# Reading a minibinder interface through its substitutions

The starting design was a 73-residue minibinder that laid its first helix and its C-terminal tail against a flavodoxin-like domain-containing protein from Oceanospirillum.

Target sequence: MAAIKILVGTVYGGARDVADHIQPMLEAKGYTVEVSEEPTIADLENKDLEAVLVSCSTTGAGDFPPNFDKFYHTLNEAGAALSHLKYGIISLGDSSYDETFCDAGKKIDAVFAEYGAQRIGRPLEIDAAEHFDATEPAADWIGRWADQLQQVEMV

Starting binder sequence: EKIEVYIWEENGTLNLFIKADKASKLALKMYLYLKARLHKLAKKLGLEFNAVLEYKDENGETREIGQDDEHYW

A model of the two together, with the target as the first chain:
Amino acid sequence: MAAIKILVGTVYGGARDVADHIQPMLEAKGYTVEVSEEPTIADLENKDLEAVLVSCSTTGAGDFPPNFDKFYHTLNEAGAALSHLKYGIISLGDSSYDETFCDAGKKIDAVFAEYGAQRIGRPLEIDAAEHFDATEPAADWIGRWADQLQQVEMV
Amino acid sequence: EKIEVYIWEENGTLNLFIKADKASKLALKMYLYLKARLHKLAKKLGLEFNAVLEYKDENGETREIGQDDEHYW
């Protein structure tokens, strides 16, 4: 059974709520899903995973939540061989801070791609100014993302 | 659960203050949503903006979240 790991970066639980909401939707499509707030480089190097899905908020001046910050800096400084890795990005942000909107997700996207990973679909950017409940746009997006993942696997 | 919302303009600053009697996801969601929308409104009106969420933690102690420190979820 194909496995997906959702890596969560959150300050107050919003990105975790998104992950928890979409987990059963991915399971209904036949994936085994694990959610983690303690991401590691070993998670990315695990070749038994079909894909990694990041659910991450942006804090401060475009910064990572504390539980994701160490993970990002370790990867960015030491690198990893990620050519086997497929991934998706869900970013939470606030467009009233337009210069730093969803910067954490953009940084993760860039560093994964730099080390050879393949992004499935476009990043989802969830804006607090437009959505009281971030799980709604995530639920709309995840089905399309999973379909795109399956299409890549068929080739 | 009691959540109070105060919005006022003073000396060219649009203010949002939310006071909750406990830590709750509802109060946090209300804060983040209203803060984002009122911040955009302040920009359109040429006003400065300030936002604070105040809540009681599990020990009954008052905690605050300011706009510049914790404005994403």
């Amino acid at each position: 059974m194909a496995a997906i790991k959702i890596l969560v970066g959150t300050v107050y639980g919003g990105a975790r709520d998104v992950a928890d909401h979409i987990q059963p939707m991915l399971e209904a499509k036949g994936y085994t899903v694990e959610v983690s707030e303690e991401p590691t480089i070993a998670d990315l190097e695990n070749k038994d995973l079909e894909a990694v899905l990041v659910s991450c908020s942006t804090t401060g001046a475009g910064d990572f939540p504390p539980n994701f910050d160490k993970f990002y800096h370790t990867l960015n400084e030491a690198g990893a061989a990620l050519s086997h890795l497929k991934y998706g990005i869900i970013s939470l942000g606030d467009s009233s801070y337009d210069e730093t909107f969803c910067d954490a997700g953009k940084k993760i996207d860039a560093v994964f791609a730099e080390y050879g990973a393949q992004r499935i679909g476009r990043p989802l950017e969830i804006d607090a100014a437009e959505h009281f409940d971030a799980t709604e746009p995530a639920a709309d997006w995840i089905g399309r993302w999973a379909d795109q993942l399956q299409q890549v696997e068929m080739v | 659960e009691k959540i109070e919302v105060y919005i006022w303009e003073e000396n060219g600053t649009l203010n949002l203050f939310i006071k909750a009697d406990k830590a709750s996801k509802l109060a946090l969601k209300m804060y983040l949503y209203l803060k984002a929308r009122l911040h955009k409104l302040a920009k359109k009106l040429g006003l400065e903006f300030n936002a604070v969420l105040e809540y009681k933690d599990e020990n009954g102690e008052t905690r605050e979240i300011g706009q510049d420190d914790e404005h994403y979820w």

All structures and outcomes here were computed, and none was tested experimentally.

Near the start of the helix, binder K25 formed a salt bridge with target D17, while binder L26, K29, M30 and Y33 gathered around target F132. Farther along, binder A36 and R37 met the target loop containing A129, and binder K35, H39, K40 and K43 made polar contacts with target D94 to S96. Binder L28 and I65 leaned on target Y12. In the tail, Y72 lay against target T59 and Y97, and W73 against target G14, L92, A128 and A134.

Each mutant was compared with its parent, the best design up to that point.

## H71->D

With H71->D included, the binder was predicted to track the parent closely. The tail histidine had no lasting contact with the target, and the aspartate only grazed target V11 and T59. There was apparently little to lose or gain, and H71 stayed.

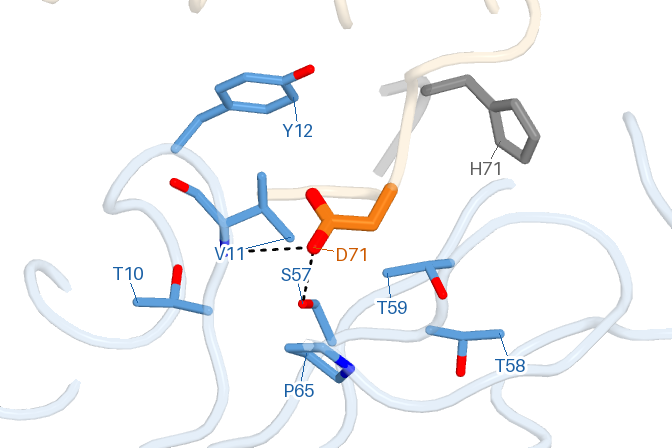
H71->D near target V11, Y12 and T59, with the old binder laid onto the new pose, the old side chain gray, the new one orange and target residues blue. These views use one predicted model apiece and draw its polar contacts as dashes; a bond that most other predictions lack is treated as absent in the text.

## L28->M, K35->I and Y72->T

My read on L28->M, K35->I and Y72->T together was a probable loss in predicted affinity. Methionine kept the helix contact with target Y12, but isoleucine gave up the salt bridge to target D94. In the tail, threonine traded tyrosine's contacts for target L92 and G93 and a hydrogen bond to the target T58 backbone. The missing charge pair was a plausible cause, although none of these substitutions was tested alone.

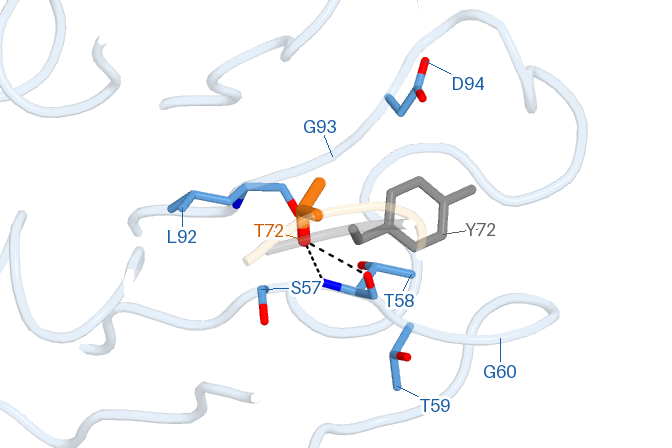
Y72->T among target T58, T59, L92 and G93.

## T62->E, H71->D and W73->F

Given T62->E, H71->D and W73->F, the mutant was expected to roughly equal the parent. Binder position 62, on the fourth strand, stayed clear of the target, and D71 only skimmed it. Phenylalanine kept tryptophan's packing against target G14 but lost that against L92, A128 and A134, and its backbone bonded to target A15 instead of S57. The contacts did not explain why that lost packing cost so little. The parent was retained.

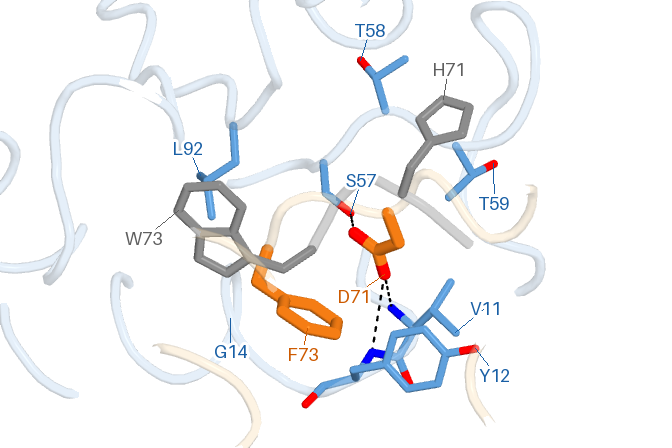
W73->F and H71->D with target Y12, G14, S57 and L92.

## Y33->H, A36->L and K43->M

The bottom line on Y33->H, A36->L and K43->M was far poorer predicted binding. In the parent helix, Y33 had rested against target H131 and F132, A36 had nestled against target A128 and A129, and K43 had hydrogen-bonded to the target S96 backbone. The mutant could not be placed reliably on the target. A smaller ring, added bulk and a lost hydrogen-bond donor were all suspects that this mutant alone could not separate.

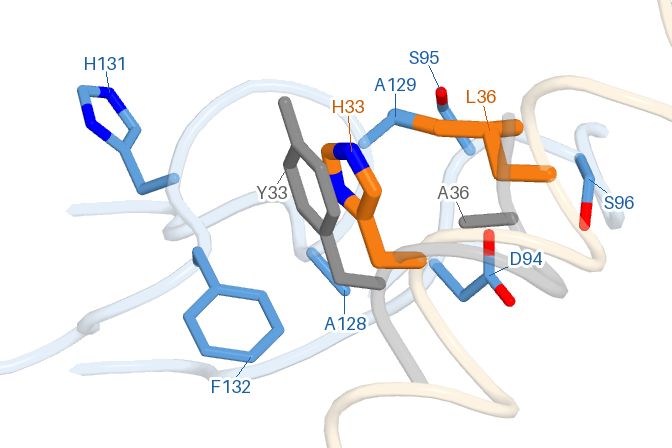
A36->L and Y33->H beside target A128, A129, H131 and F132.

## Y72->V

Modelled binding strength for the Y72->V mutant seemed higher than for the parent. Where tyrosine had touched target T59 and Y97, valine settled against target L92, G93 and D94. Neighboring binder W73 also gained a backbone-to-backbone hydrogen bond with target G14. The compact side chain may have let the tail sit more snugly, a reminder that a larger residue does not always fit better. This mutant became the parent.

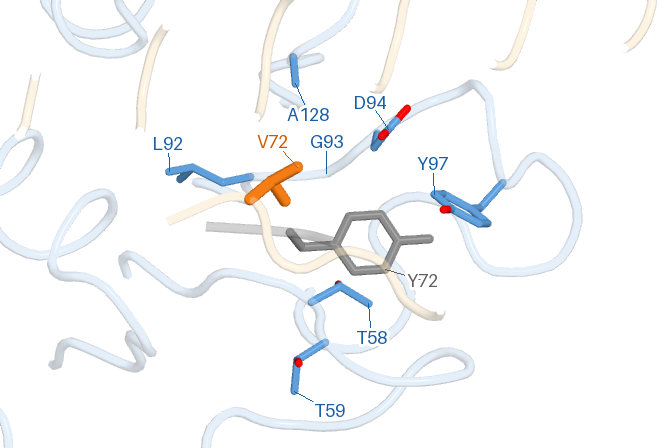
Y72->V with target T59, L92, G93, D94 and Y97.

## K29->R

Carrying K29->R, the binder was expected to perform much like the parent. Arginine preserved the helix's packing against target F132 and added a salt bridge to target D133, while binder V72 lost touch with target D94. Surface salt bridges often yield little because water already solvates both charges well, which may have applied here. The substitution was not adopted.

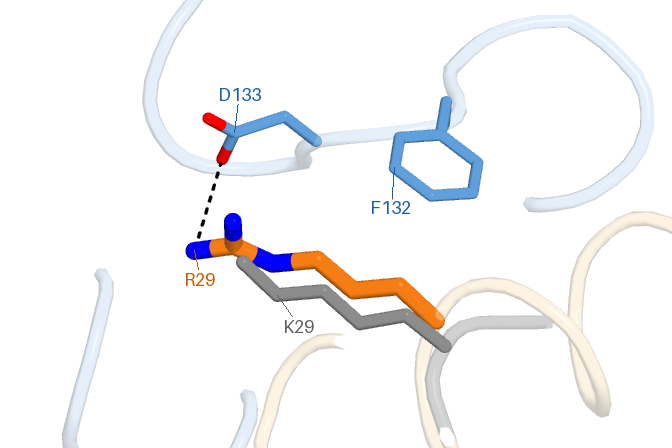
K29->R beside target F132 and D133.

## D69->V

For D69->V, I read the prediction as probably no real difference. The loop aspartate had only brushed target T59 and G60, whereas valine packed against both. Binder E70 gained contact with target D94 and F101, but binder V72 let go of target G93 and D94. The tail seemed to have exchanged contacts without net benefit, and D69 stayed.

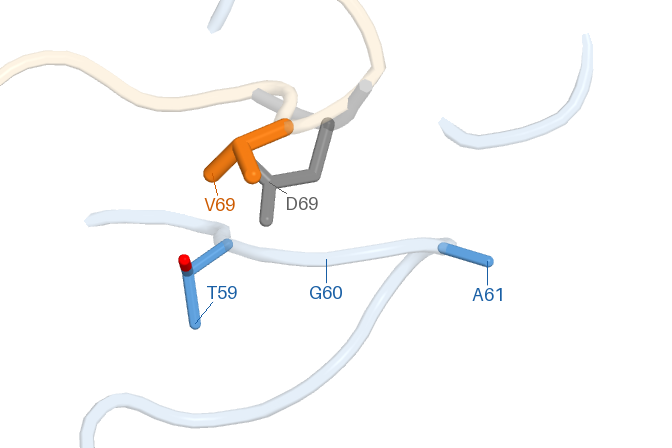
D69->V next to target T59, G60 and A61.

## A36->L

Given A36->L alone, the mutant was expected to fall far short of the parent. Alanine's methyl group had fitted against target A128 and A129, and with leucine no trustworthy bound arrangement emerged. The helix probably passed too close to this target loop to accommodate anything much larger. This substitution could by itself have accounted for the earlier loss alongside Y33->H and K43->M, though that did not show those two to be harmless.

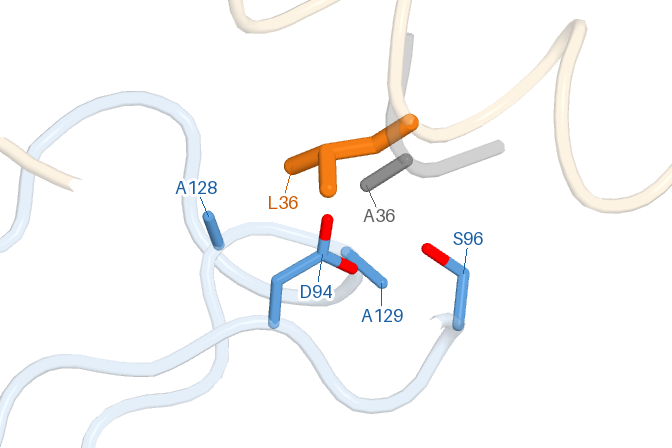
A36->L with target D94, S96, A128 and A129.

## K29->G

The verdict on K29->G was poorer predicted binding. Lysine had lain against target F132, which glycine scarcely reached. Lysine's long hydrocarbon stem can cover an aromatic ring, so removing it probably cost useful packing. Glycine's flexibility may also have weakened the helix.

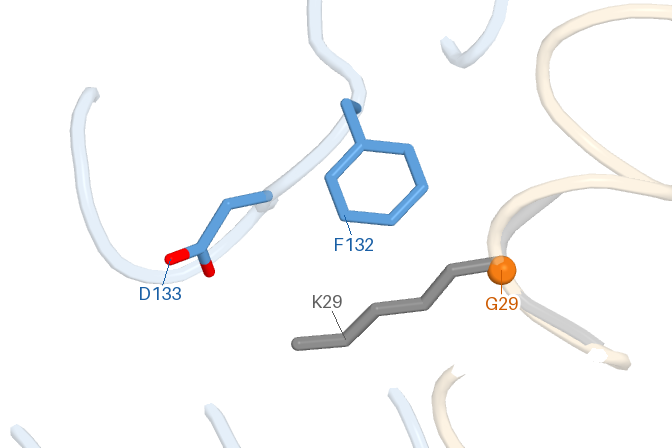
K29->G opposite target F132 and D133.

## A36->I, K40->H and E70->R

Computed binding strength with A36->I, K40->H and E70->R seemed far lower than for the parent. No dependable complex emerged. In the parent, K40 had hydrogen-bonded to target S95 and lain along target S95, S96 and A129, while loop residue E70 had paired backbones with target G60 and touched target Y97. Crowding at binder position 36 would fit the leucine result, but the shorter histidine or the charge reversal could also have contributed.

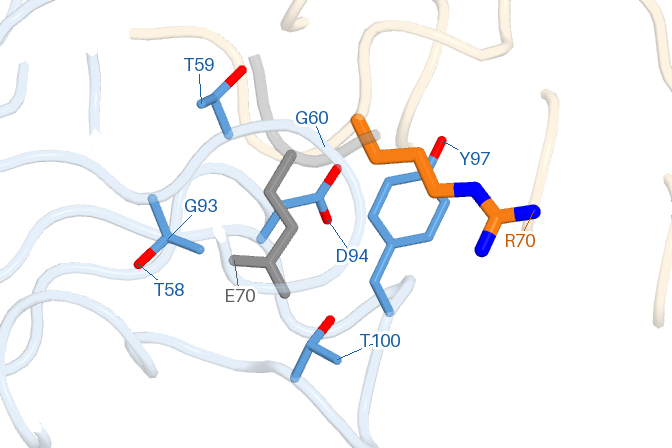
E70->R near target G60, D94, Y97 and T100.

## R37->W

With R37->W in place, the binder was predicted to underperform the parent. Tryptophan kept the hydrogen bond from this helix position to the target A129 backbone but lost arginine's packing there. In the tail, H71 gained a hydrogen bond to target T100, while V72 slipped off target G93 and D94. The rigid ring may have followed the target loop less well than flexible arginine, so keeping the hydrogen bond was apparently not enough.

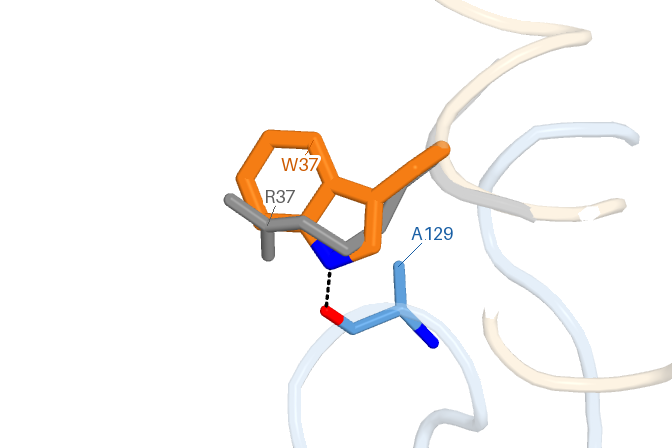
R37->W beside target A129.

## L26->F

My read on L26->F was probably no real change in predicted affinity. In this parent, the helix leucine only grazed target F132. Phenylalanine made fuller contact, but binder M30 lost its own hold on that ring, suggesting that one hydrophobic partner had simply replaced another. Binder W73 also swapped a backbone hydrogen bond with target G14 for one with target S57. L26 was retained.

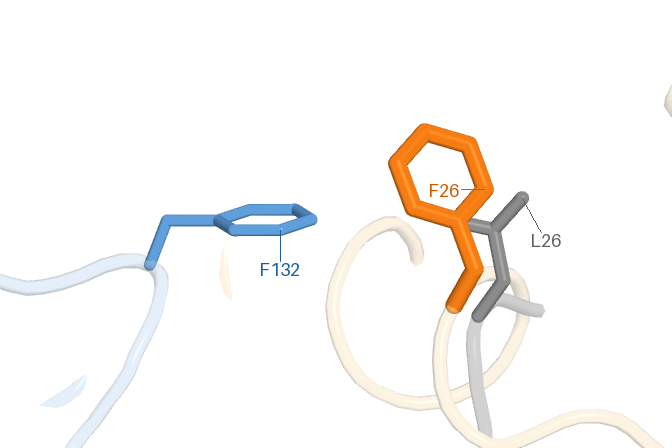
L26->F beside target F132.

## K29->R, V72->Q and W73->Q

Given K29->R, V72->Q and W73->Q, the mutant was expected to bind about as well as the parent. R29 formed salt bridges with target D17 and D133, and binder L26 closed in on target F132. Q72 lost valine's packing and touched the target only lightly. Q73 left tryptophan's site around target G14 to lie against target T58, G93, D94 and Y97, hydrogen-bonding to target T100 and C102. The new polar contacts seemed to offset what was lost, and the parent was unchanged.

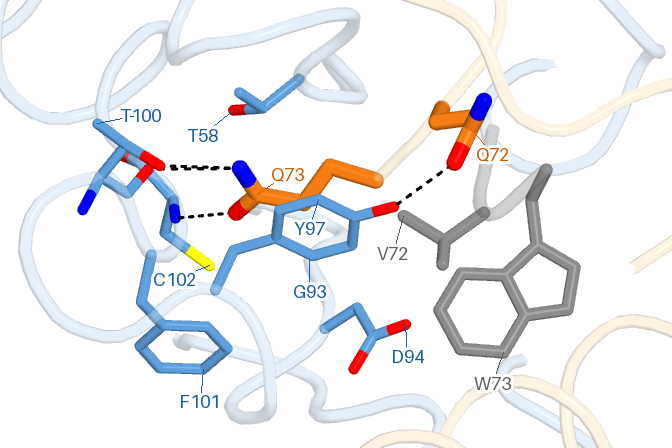
W73->Q and V72->Q near target T58, D94, Y97, T100 and C102, with the old binder laid onto the new pose.

## L32->F

The bottom line on L32->F was improved predicted binding. Leucine at this helix position had hardly reached target A128, whereas phenylalanine packed against target Y12. Aromatic rings offer each other broad contact surfaces, and this pairing probably put an underused position to work without displacing a neighbor. The mutant became the parent, now carrying Y72->V and L32->F.

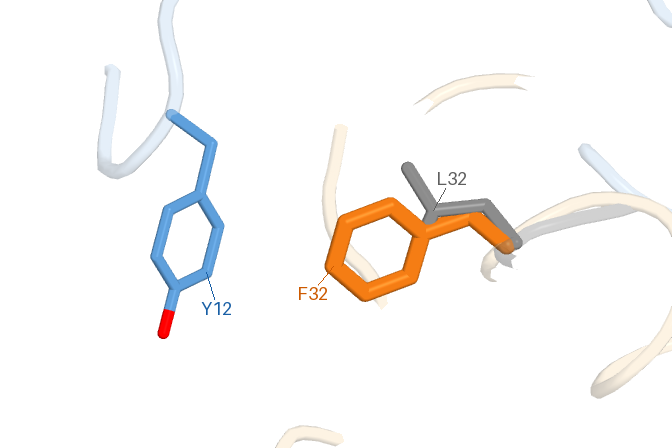
L32->F beside target Y12.

## K29->R, V72->Q and W73->Q with F32 present

On the new parent, modelled binding strength with K29->R, V72->Q and W73->Q seemed higher. K29 had already bridged to target D133 here; arginine kept that bridge and the contact with target F132, and also packed against D133.

Binder V72 had only brushed target S57 and T58 in this parent. Q72 lay against target T58, L92, G93 and D94 and hydrogen-bonded to the backbones of T58 and D94. Q73 exchanged tryptophan's contacts with target G14 for packing against target L92, while binder Q67 and E70 lost hydrogen bonds to target Y97 and T100, respectively.

All three substitutions were carried forward, with the credit shared. The same set had been neutral before L32->F, so its value apparently depended on the background, perhaps through how the tail settled.

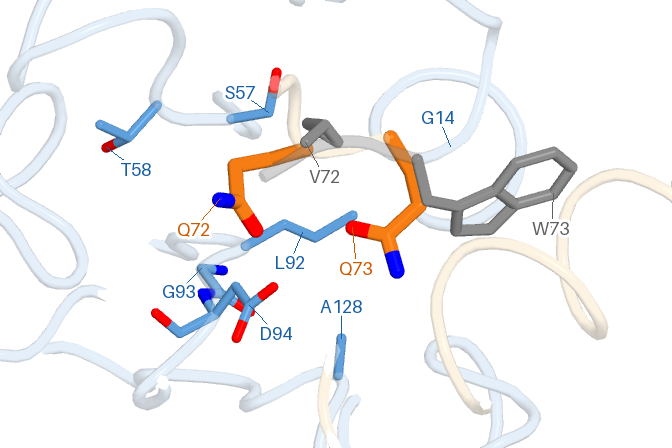
W73->Q and V72->Q among target G14, T58, L92, G93 and D94.

## R29->E

With R29->E included, the binder was predicted to underperform the parent by a wide margin. Arginine had rested on target F132 and paired with target D133, while the glutamate mutant found no convincing placement. Repulsion from D133 was the likely reason. That fitted the whole series at binder position 29: lysine and arginine were comparable, glycine was worse, and a negative charge was far worse. R29 stayed.

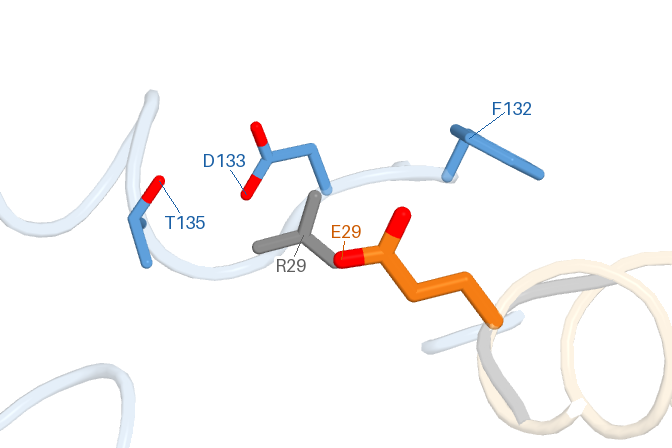
R29->E near target F132, D133 and T135, with the mutant laid onto the earlier design's pose.

## The final design and what the target favored

The best design carried K29->R, L32->F, Y72->Q and W73->Q relative to the start. It was predicted to bind far better than the starting design, with a confidently modelled interface.

Final binder sequence: EKIEVYIWEENGTLNLFIKADKASKLALRMYFYLKARLHKLAKKLGLEFNAVLEYKDENGETREIGQDDEHQQ

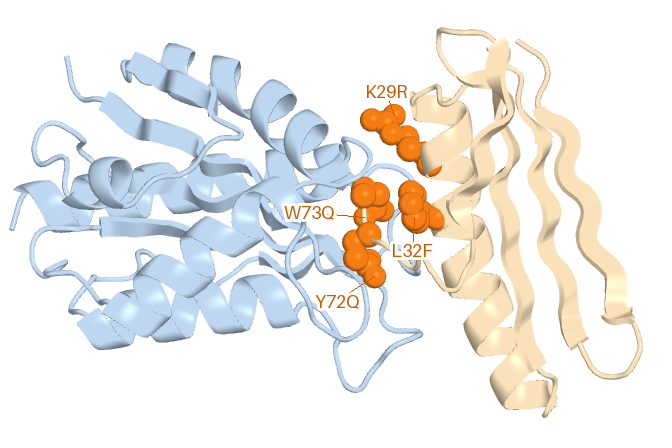
The whole final complex, with the target pale blue, the binder pale orange and side chains that differ from the start as orange spheres.

The predictions favored an interface carried by the binder's first helix. It needed a long, positive side chain at position 29 beside target F132 and D133, and small alanine at 36 against target A128 and A129. It did better with phenylalanine at 32 against target Y12 and arginine at 37 along target A129. Binder K35, H39, K40 and K43 kept their polar contacts with target D94 to S96, although none was tested alone.

The tail was more tolerant and more dependent on context. At binder position 72, the predictions favored valine, and later glutamine together with R29 and Q73, each when seated against target L92, G93 and D94. Tryptophan at binder position 73 was replaceable. The changes to avoid, by these predictions, were above all bulk at position 36 and negative charge at 29, followed by glycine at 29 and tryptophan at 37.